Side-chain swaps in a nanobody against a PF04296 family protein

Target, a PF04296 family protein from Bacillota: MRPKKTPLRMCAGCGEMKPKKELARVVRAPQKEDESGSPLPPEISLDLTGKKPGRGAYLCLDAQCLKQARKSRRLERAFSCKIPEEVYQRLEEEIAQAERAAQEAQQPAGPLDEKGQPIIVIEEPEEPLPRRKGGGHG

Starting nanobody (VHH): QVQLQESGGGLVQAGGSLRLSCKASGINLRNYIVTWYRQAPGKERELVALIDFLGDTDTVDSVKGRFTISRDNVQNTVYLEMNNLKPEDTAVYYCNAQVYLKSEEYWGQGTQVTVSS

Computed backbone of the complex, before any changes:
Amino acid sequence: MRPKKTPLRMCAGCGEMKPKKELARVVRAPQKEDESGSPLPPEISLDLTGKKPGRGAYLCLDAQCLKQARKSRRLERAFSCKIPEEVYQRLEEEIAQAERAAQEAQQPAGPLDEKGQPIIVIEEPEEPLPRRKGGGHG
Amino acid sequence: QVQLQESGGGLVQAGGSLRLSCKASGINLRNYIVTWYRQAPGKERELVALIDFLGDTDTVDSVKGRFTISRDNVQNTVYLEMNNLKPEDTAVYYCNAQVYLKSEEYWGQGTQVTVSS
């Protein structure tokens, strides 16, 4: 085999093979145990840098791909564990936020009209939506 | 037109503290993965800490408990609070902002941190 080609990975949702750099990585952290040697619950999260230790699975940055992966249980098979509903809900929120952030990063600060000028929007404040509990990954 | 400007470096004695700042223009840092790297002479650049657009942070073990990363969206600035500094923390510290799943990224020029014993 000559030069290596760009690594491909399968999206756990739609099943398409795509370059790894275009897919979001979901990681199960290495299994942790409490002081008595009993297993702690599995830790599953988005790995935004690609560098978190653990077993990875890949998804398009698309809420529908997470939905399909859940229906097919491909994430549970990849991680060899059951995944609680709470974890799926958290992943869904994280993927939605990542989609929004990537879209906003490709736009100028603030919305613009067709002439490239800022659009000034005067709205009443809305109540913040509930968020999942924040936390770092190690 | 995108610019990241690091500041806050300098010379400090071991056990001291510094706060580094990475101020951006041309982009909103809240939408990026913002990472502090450092590079000591003769060594490869290494990740120190990051803050992502979900608000989550991560730090390498060698600085865990001593360094804290945070973001101020009003000032469009990411901070690295460095406490209990050690001579091995001596390096040039760089700010990086990267768009998730894209090749677009930006680097600051670096700020020198020197910790004397």

The site combined a helical stretch of the target, from E94 to A105, with strand and loop residues including L23, A24, L48 and L61. The binder's CDR1 lay against target A105 and A109, its CDR2 met L48 and the helix, and its CDR3 reached from the helix across to L23 and A24. Numbering is sequential along each chain and follows no antibody scheme. All structures and binding effects described here were computed, not measured. Each step made one swap in the reference, meaning the best design up to that point.

Step 1 swapped Y to L at position 100, in CDR3, and was predicted to impair binding severely. The tyrosine had rested against target L48, L61 and A98, linking two loop residues to the helix. With leucine, the binder could not be placed reliably, which suggested that hydrophobic character alone was not enough here.

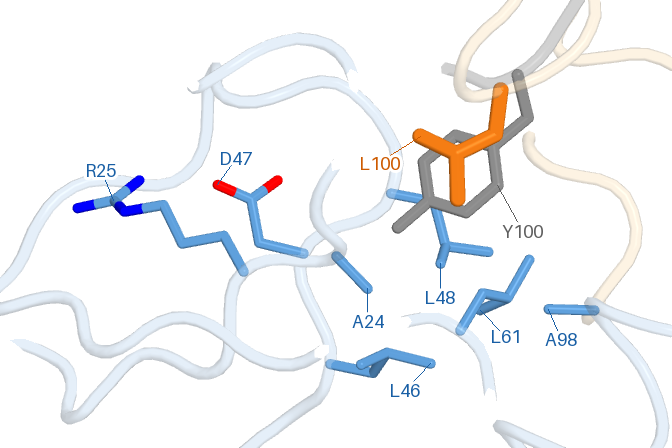
Y to L at binder position 100, with the old side chain in gray, the new one in orange, and target residues including L48, L61 and A98 in blue. Throughout, dashed lines are the polar contacts of just the one model drawn; the text counts only contacts that most of the models share.

In step 2, V to M at position 99 of CDR3 was predicted to be neutral. Valine had touched target A105, and the longer methionine reached Q106 as well. The binder shifted, so that its N28 met target L112 while its N31 left target A105. These gains and losses may have cancelled out, and valine stayed.

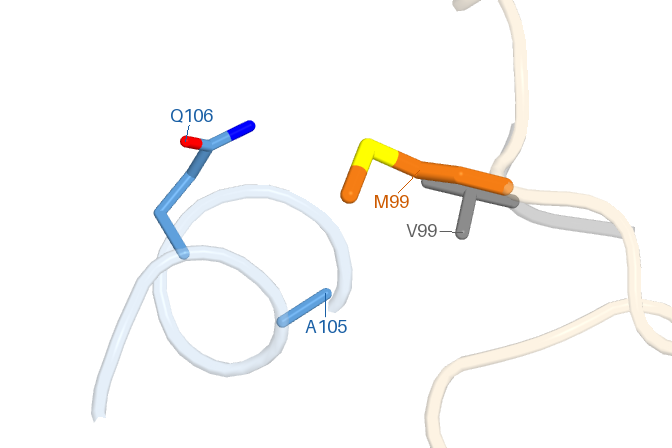
V to M at binder position 99, beside target A105 and Q106.

The calculation strongly disfavored step 3, L to Y at position 101. This CDR3 leucine had sat against a nonpolar patch formed by target L23, A24 and L61. The variant gave no dependable pose, so its contacts were unknown, but a long, rigid ring with a polar tip may have fitted the patch poorly.

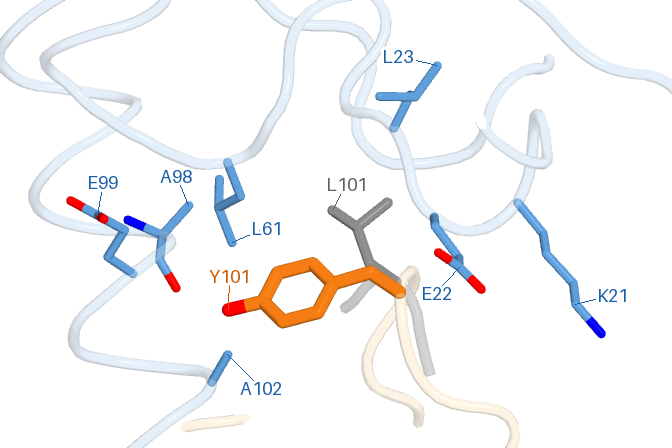
L to Y at binder position 101, with the variant laid onto the earlier design's pose near target E22, L23 and L61.

Step 4, Y to Q at position 100, was predicted to be highly damaging. No convincing arrangement of the complex emerged. A flexible, polar amide was probably a poor substitute for the ring that had covered target L48, L61 and A98, and the starting design remained the reference.

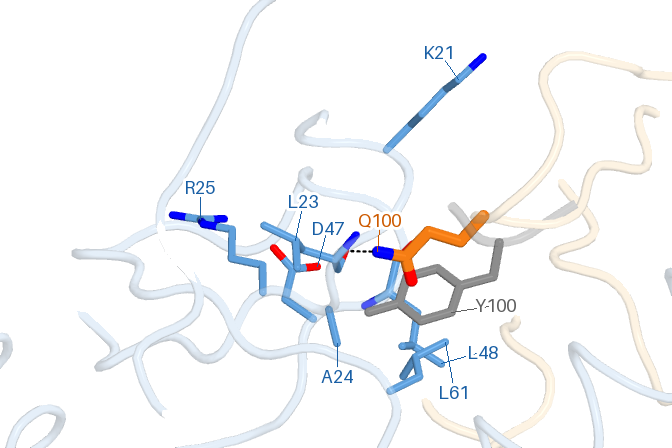
Y to Q at binder position 100, among target residues including A24, L48 and L61.

With Y to F at position 32, in CDR1, step 5 was predicted to improve binding. Removing the hydroxyl gave up a hydrogen bond to the backbone of target A105, while the ring stayed against that alanine. Elsewhere, binder L101 gained a contact with target E22. A polar group must shed water to enter an interface, and this hydrogen bond may not have repaid that cost. F32 was carried forward.

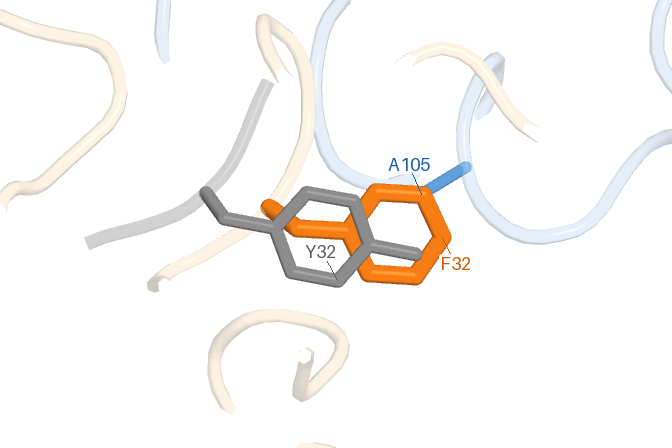
Y to F at binder position 32, next to target A105.

Step 6 swapped V to E at position 99, and the variant was predicted to bind far worse. In the reference, valine lay against target A102 and A105, whereas glutamate left the binder without a trustworthy placement. Since methionine had been tolerated, the likelier problem was charge rather than length, as these alanines offered a carboxylate no partner.

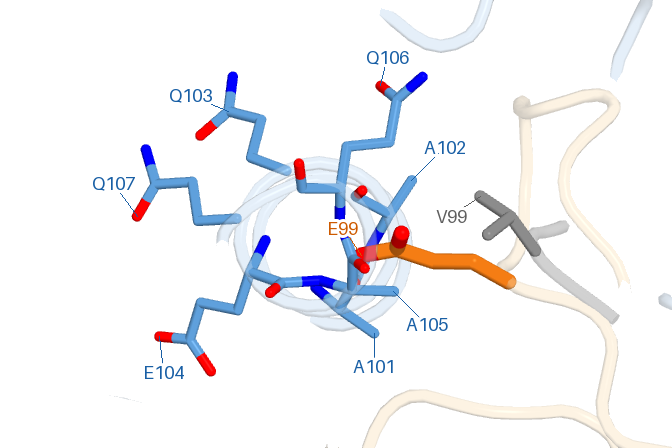
V to E at binder position 99, with the variant laid onto the earlier design's pose near target A102, A105 and Q106.

In step 7, D to W at position 58 of CDR2 was predicted to be advantageous. Aspartate had made no lasting contact with the target, but tryptophan leaned against target K51, and binder D52 picked up target T49. A broad indole ring can cover the hydrocarbon part of a lysine, which may explain why it served better than an opposite charge that had formed no salt bridge. W58 joined F32 in the reference.

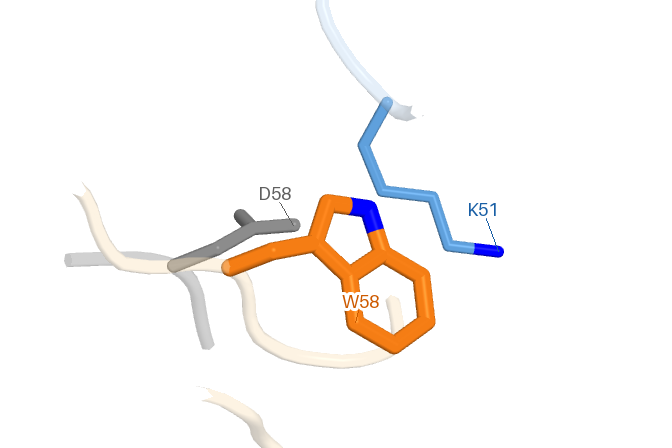
D to W at binder position 58, beside target K51.

Step 8, W to N at position 58, was disfavored by the calculation. The small amide did not hold the contact with target K51, and the binder moved. Its D52 lost target T49, and a salt bridge present in the reference between binder D56 and target K52 broke. The tryptophan thus appeared to help seat neighboring CDR2 residues, and it was kept.

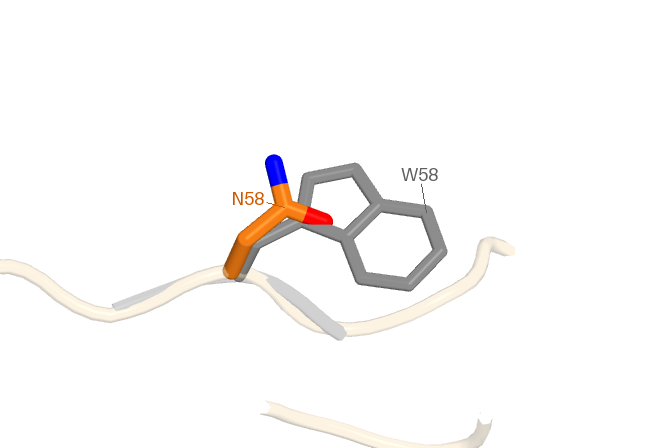
W to N at binder position 58, with the old binder laid onto the new pose and no target residue close enough to be drawn.

Swapping Y to I at position 100 in step 9 was predicted to impair binding. Isoleucine kept target L48 but no longer reached L61 or A98. In CDR2, binder D52 and L54 both came away from target L48, and target Q97 touched binder F53 in place of L54. The penalty was milder than those of leucine and glutamine in their earlier background, but this shorter side chain apparently could not span the site as tyrosine did.

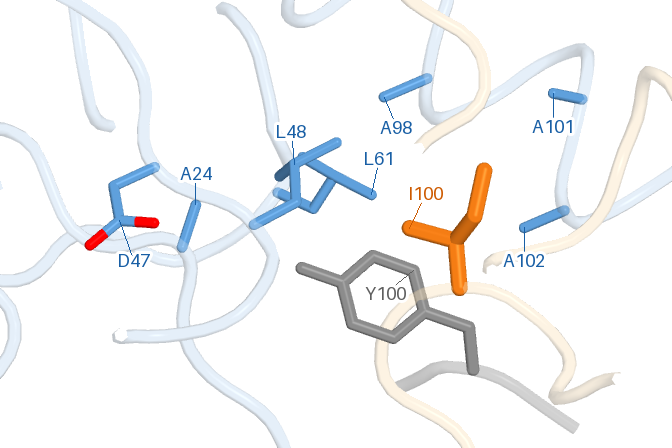
Y to I at binder position 100, among target residues including L48, L61 and A98.

Step 10 swapped L to D at position 54, in CDR2, and was predicted to be strongly deleterious. Leucine had nestled among target L48, E94 and Q97, and without it the model settled on no reliable complex. Aspartate removed nonpolar surface and would have put a negative charge near target E94, either of which could have contributed.

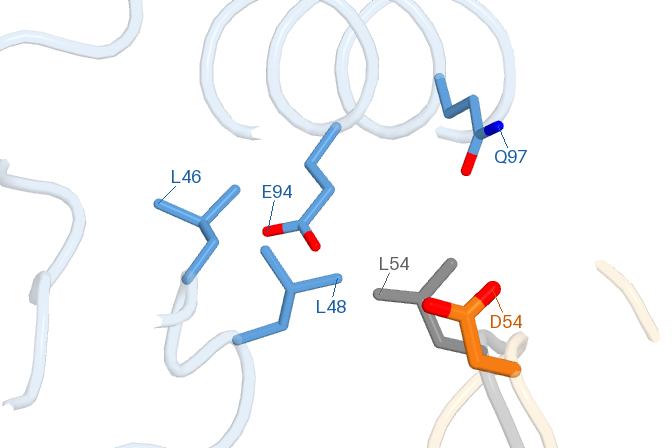
L to D at binder position 54, with target L46, L48, E94 and Q97.

The variant from step 11, Y to W at position 100, was predicted to bind much worse. Tryptophan retained target L48, L61 and A98, added A24, and formed a hydrogen bond to the backbone of L48. Binder I33 also gained target T49. However, binder D52, V99 and L101 lost target T49, A102 and A24, respectively. The larger ring may have made room at its neighbors' expense, although the contacts did not explain so large a drop.

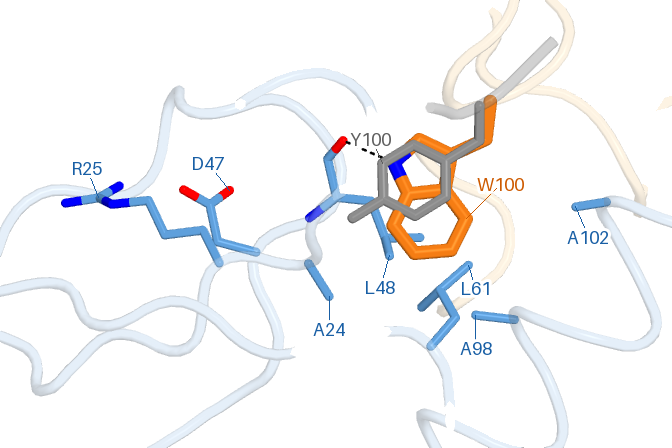
Y to W at binder position 100, among target residues including A24, L48, L61 and A98.

In step 12, the calculation disfavored L to I at position 54. Isoleucine still met target L48 and E94, but target Q97 passed to binder F53. The contact of binder D52 with target T49 disappeared, as did the salt bridge from binder D56 to target K52. The two isomers match in size, so branching closer to the backbone had probably altered how CDR2 sat.

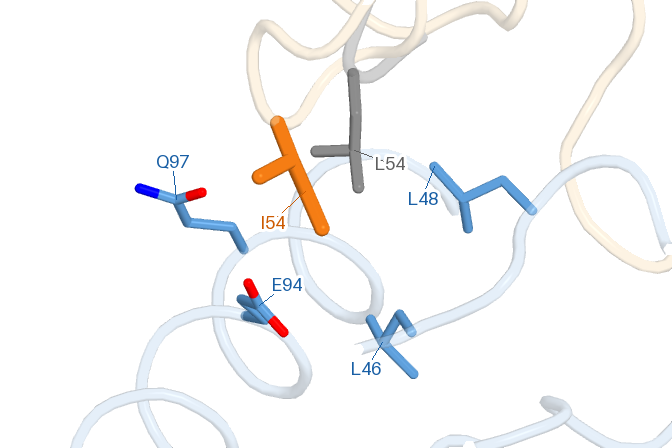
L to I at binder position 54, with target L46, L48, E94 and Q97.

Step 13, L to I at position 101, was predicted to be deleterious. Both side chains touched target E22, L23, A24 and L61, and the only contact lost was between binder D52 and target T49. The contacts gave little explanation, though a subtle difference in fit was possible. Leucine was retained.

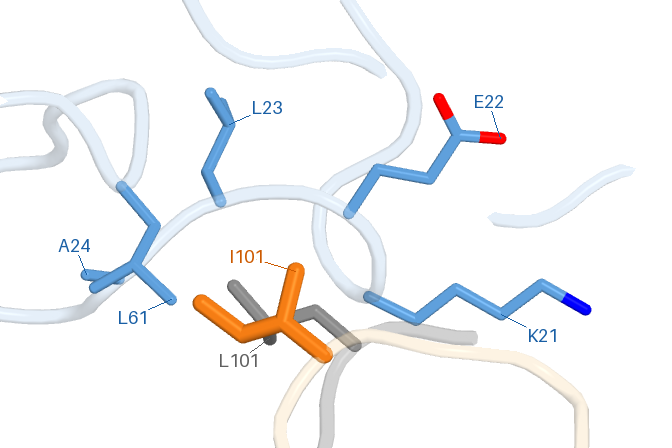
L to I at binder position 101, near target E22, L23, A24 and L61.

In step 14, F to L at position 53 of CDR2 was predicted to be beneficial. Leucine touched target L48, A98 and A101 just as phenylalanine had, while binder Y100 lost target A98. No new contact accounted for the gain, but the smaller side chain may have fitted more comfortably between target L48 and the helix. L53 entered the reference alongside F32 and W58.

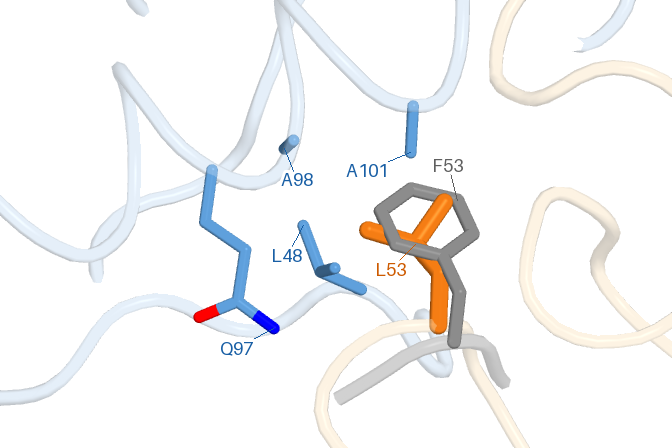
F to L at binder position 53, with target L48, Q97, A98 and A101.

Step 15 swapped W to S at position 58, giving a variant predicted to bind worse. Serine only grazed target K51. Binder Y100 regained target A98, but binder N31 lost target A105. As with aspartate and asparagine, a small polar side chain seemed to offer the lysine too little surface, and the reference stood.

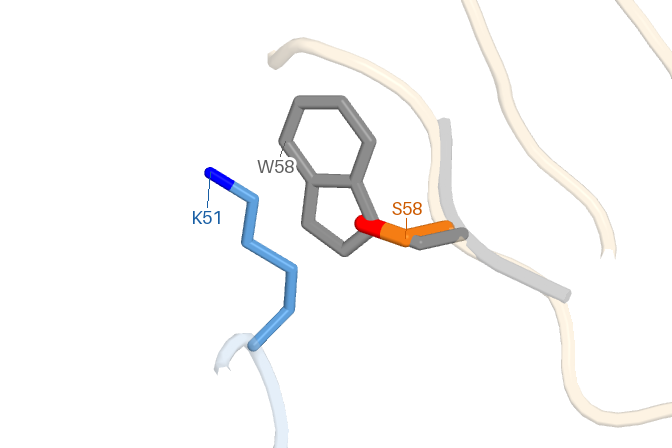
W to S at binder position 58, beside target K51.

The best design overall came from step 14 and carried Y to F at position 32, F to L at position 53 and D to W at position 58. It was predicted to bind far better than the starting nanobody, and its interface was modelled with confidence.

Final nanobody: QVQLQESGGGLVQAGGSLRLSCKASGINLRNFIVTWYRQAPGKERELVALIDLLGDTWTVDSVKGRFTISRDNVQNTVYLEMNNLKPEDTAVYYCNAQVYLKSEEYWGQGTQVTVSS

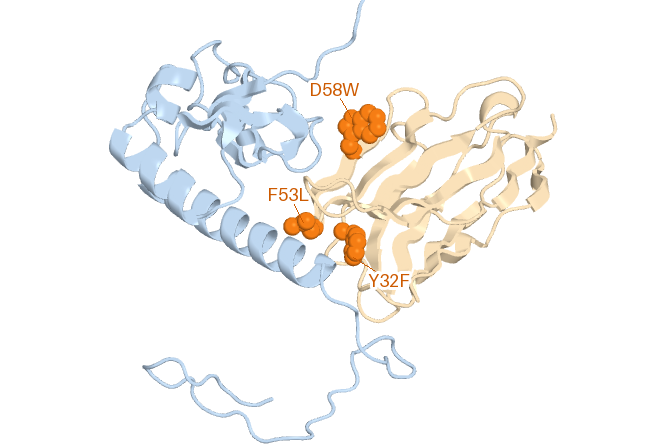
The whole final complex, with the target in pale blue, the binder in pale orange, and the side chains that differ from the start as orange spheres.

Taken together, the predictions favored a closely fitted, largely nonpolar core around target L48, L61 and the adjacent helix. In the binder's CDR3, that meant tyrosine at position 100 spanning target L48 and L61, and leucine at 101 against target E22, L23, A24 and L61. In CDR2, it meant leucines at 53 and 54 between target L48 and the helix. Around this core, the calculation preferred phenylalanine at binder position 32 and accepted valine or methionine at 99, with both positions facing target A105. It also favored a large aromatic residue at 58 against target K51, near the salt bridge from binder D56 to target K52.

The changes to avoid, on these predictions, were negative charge at binder position 54 or 99, small polar residues at 58, and tyrosine at 101. Shape appeared to matter as well as hydrophobicity: even isoleucine was disfavored in place of leucine at 54 and 101, and every replacement tried for binder Y100, whether smaller or larger, was predicted to impair binding.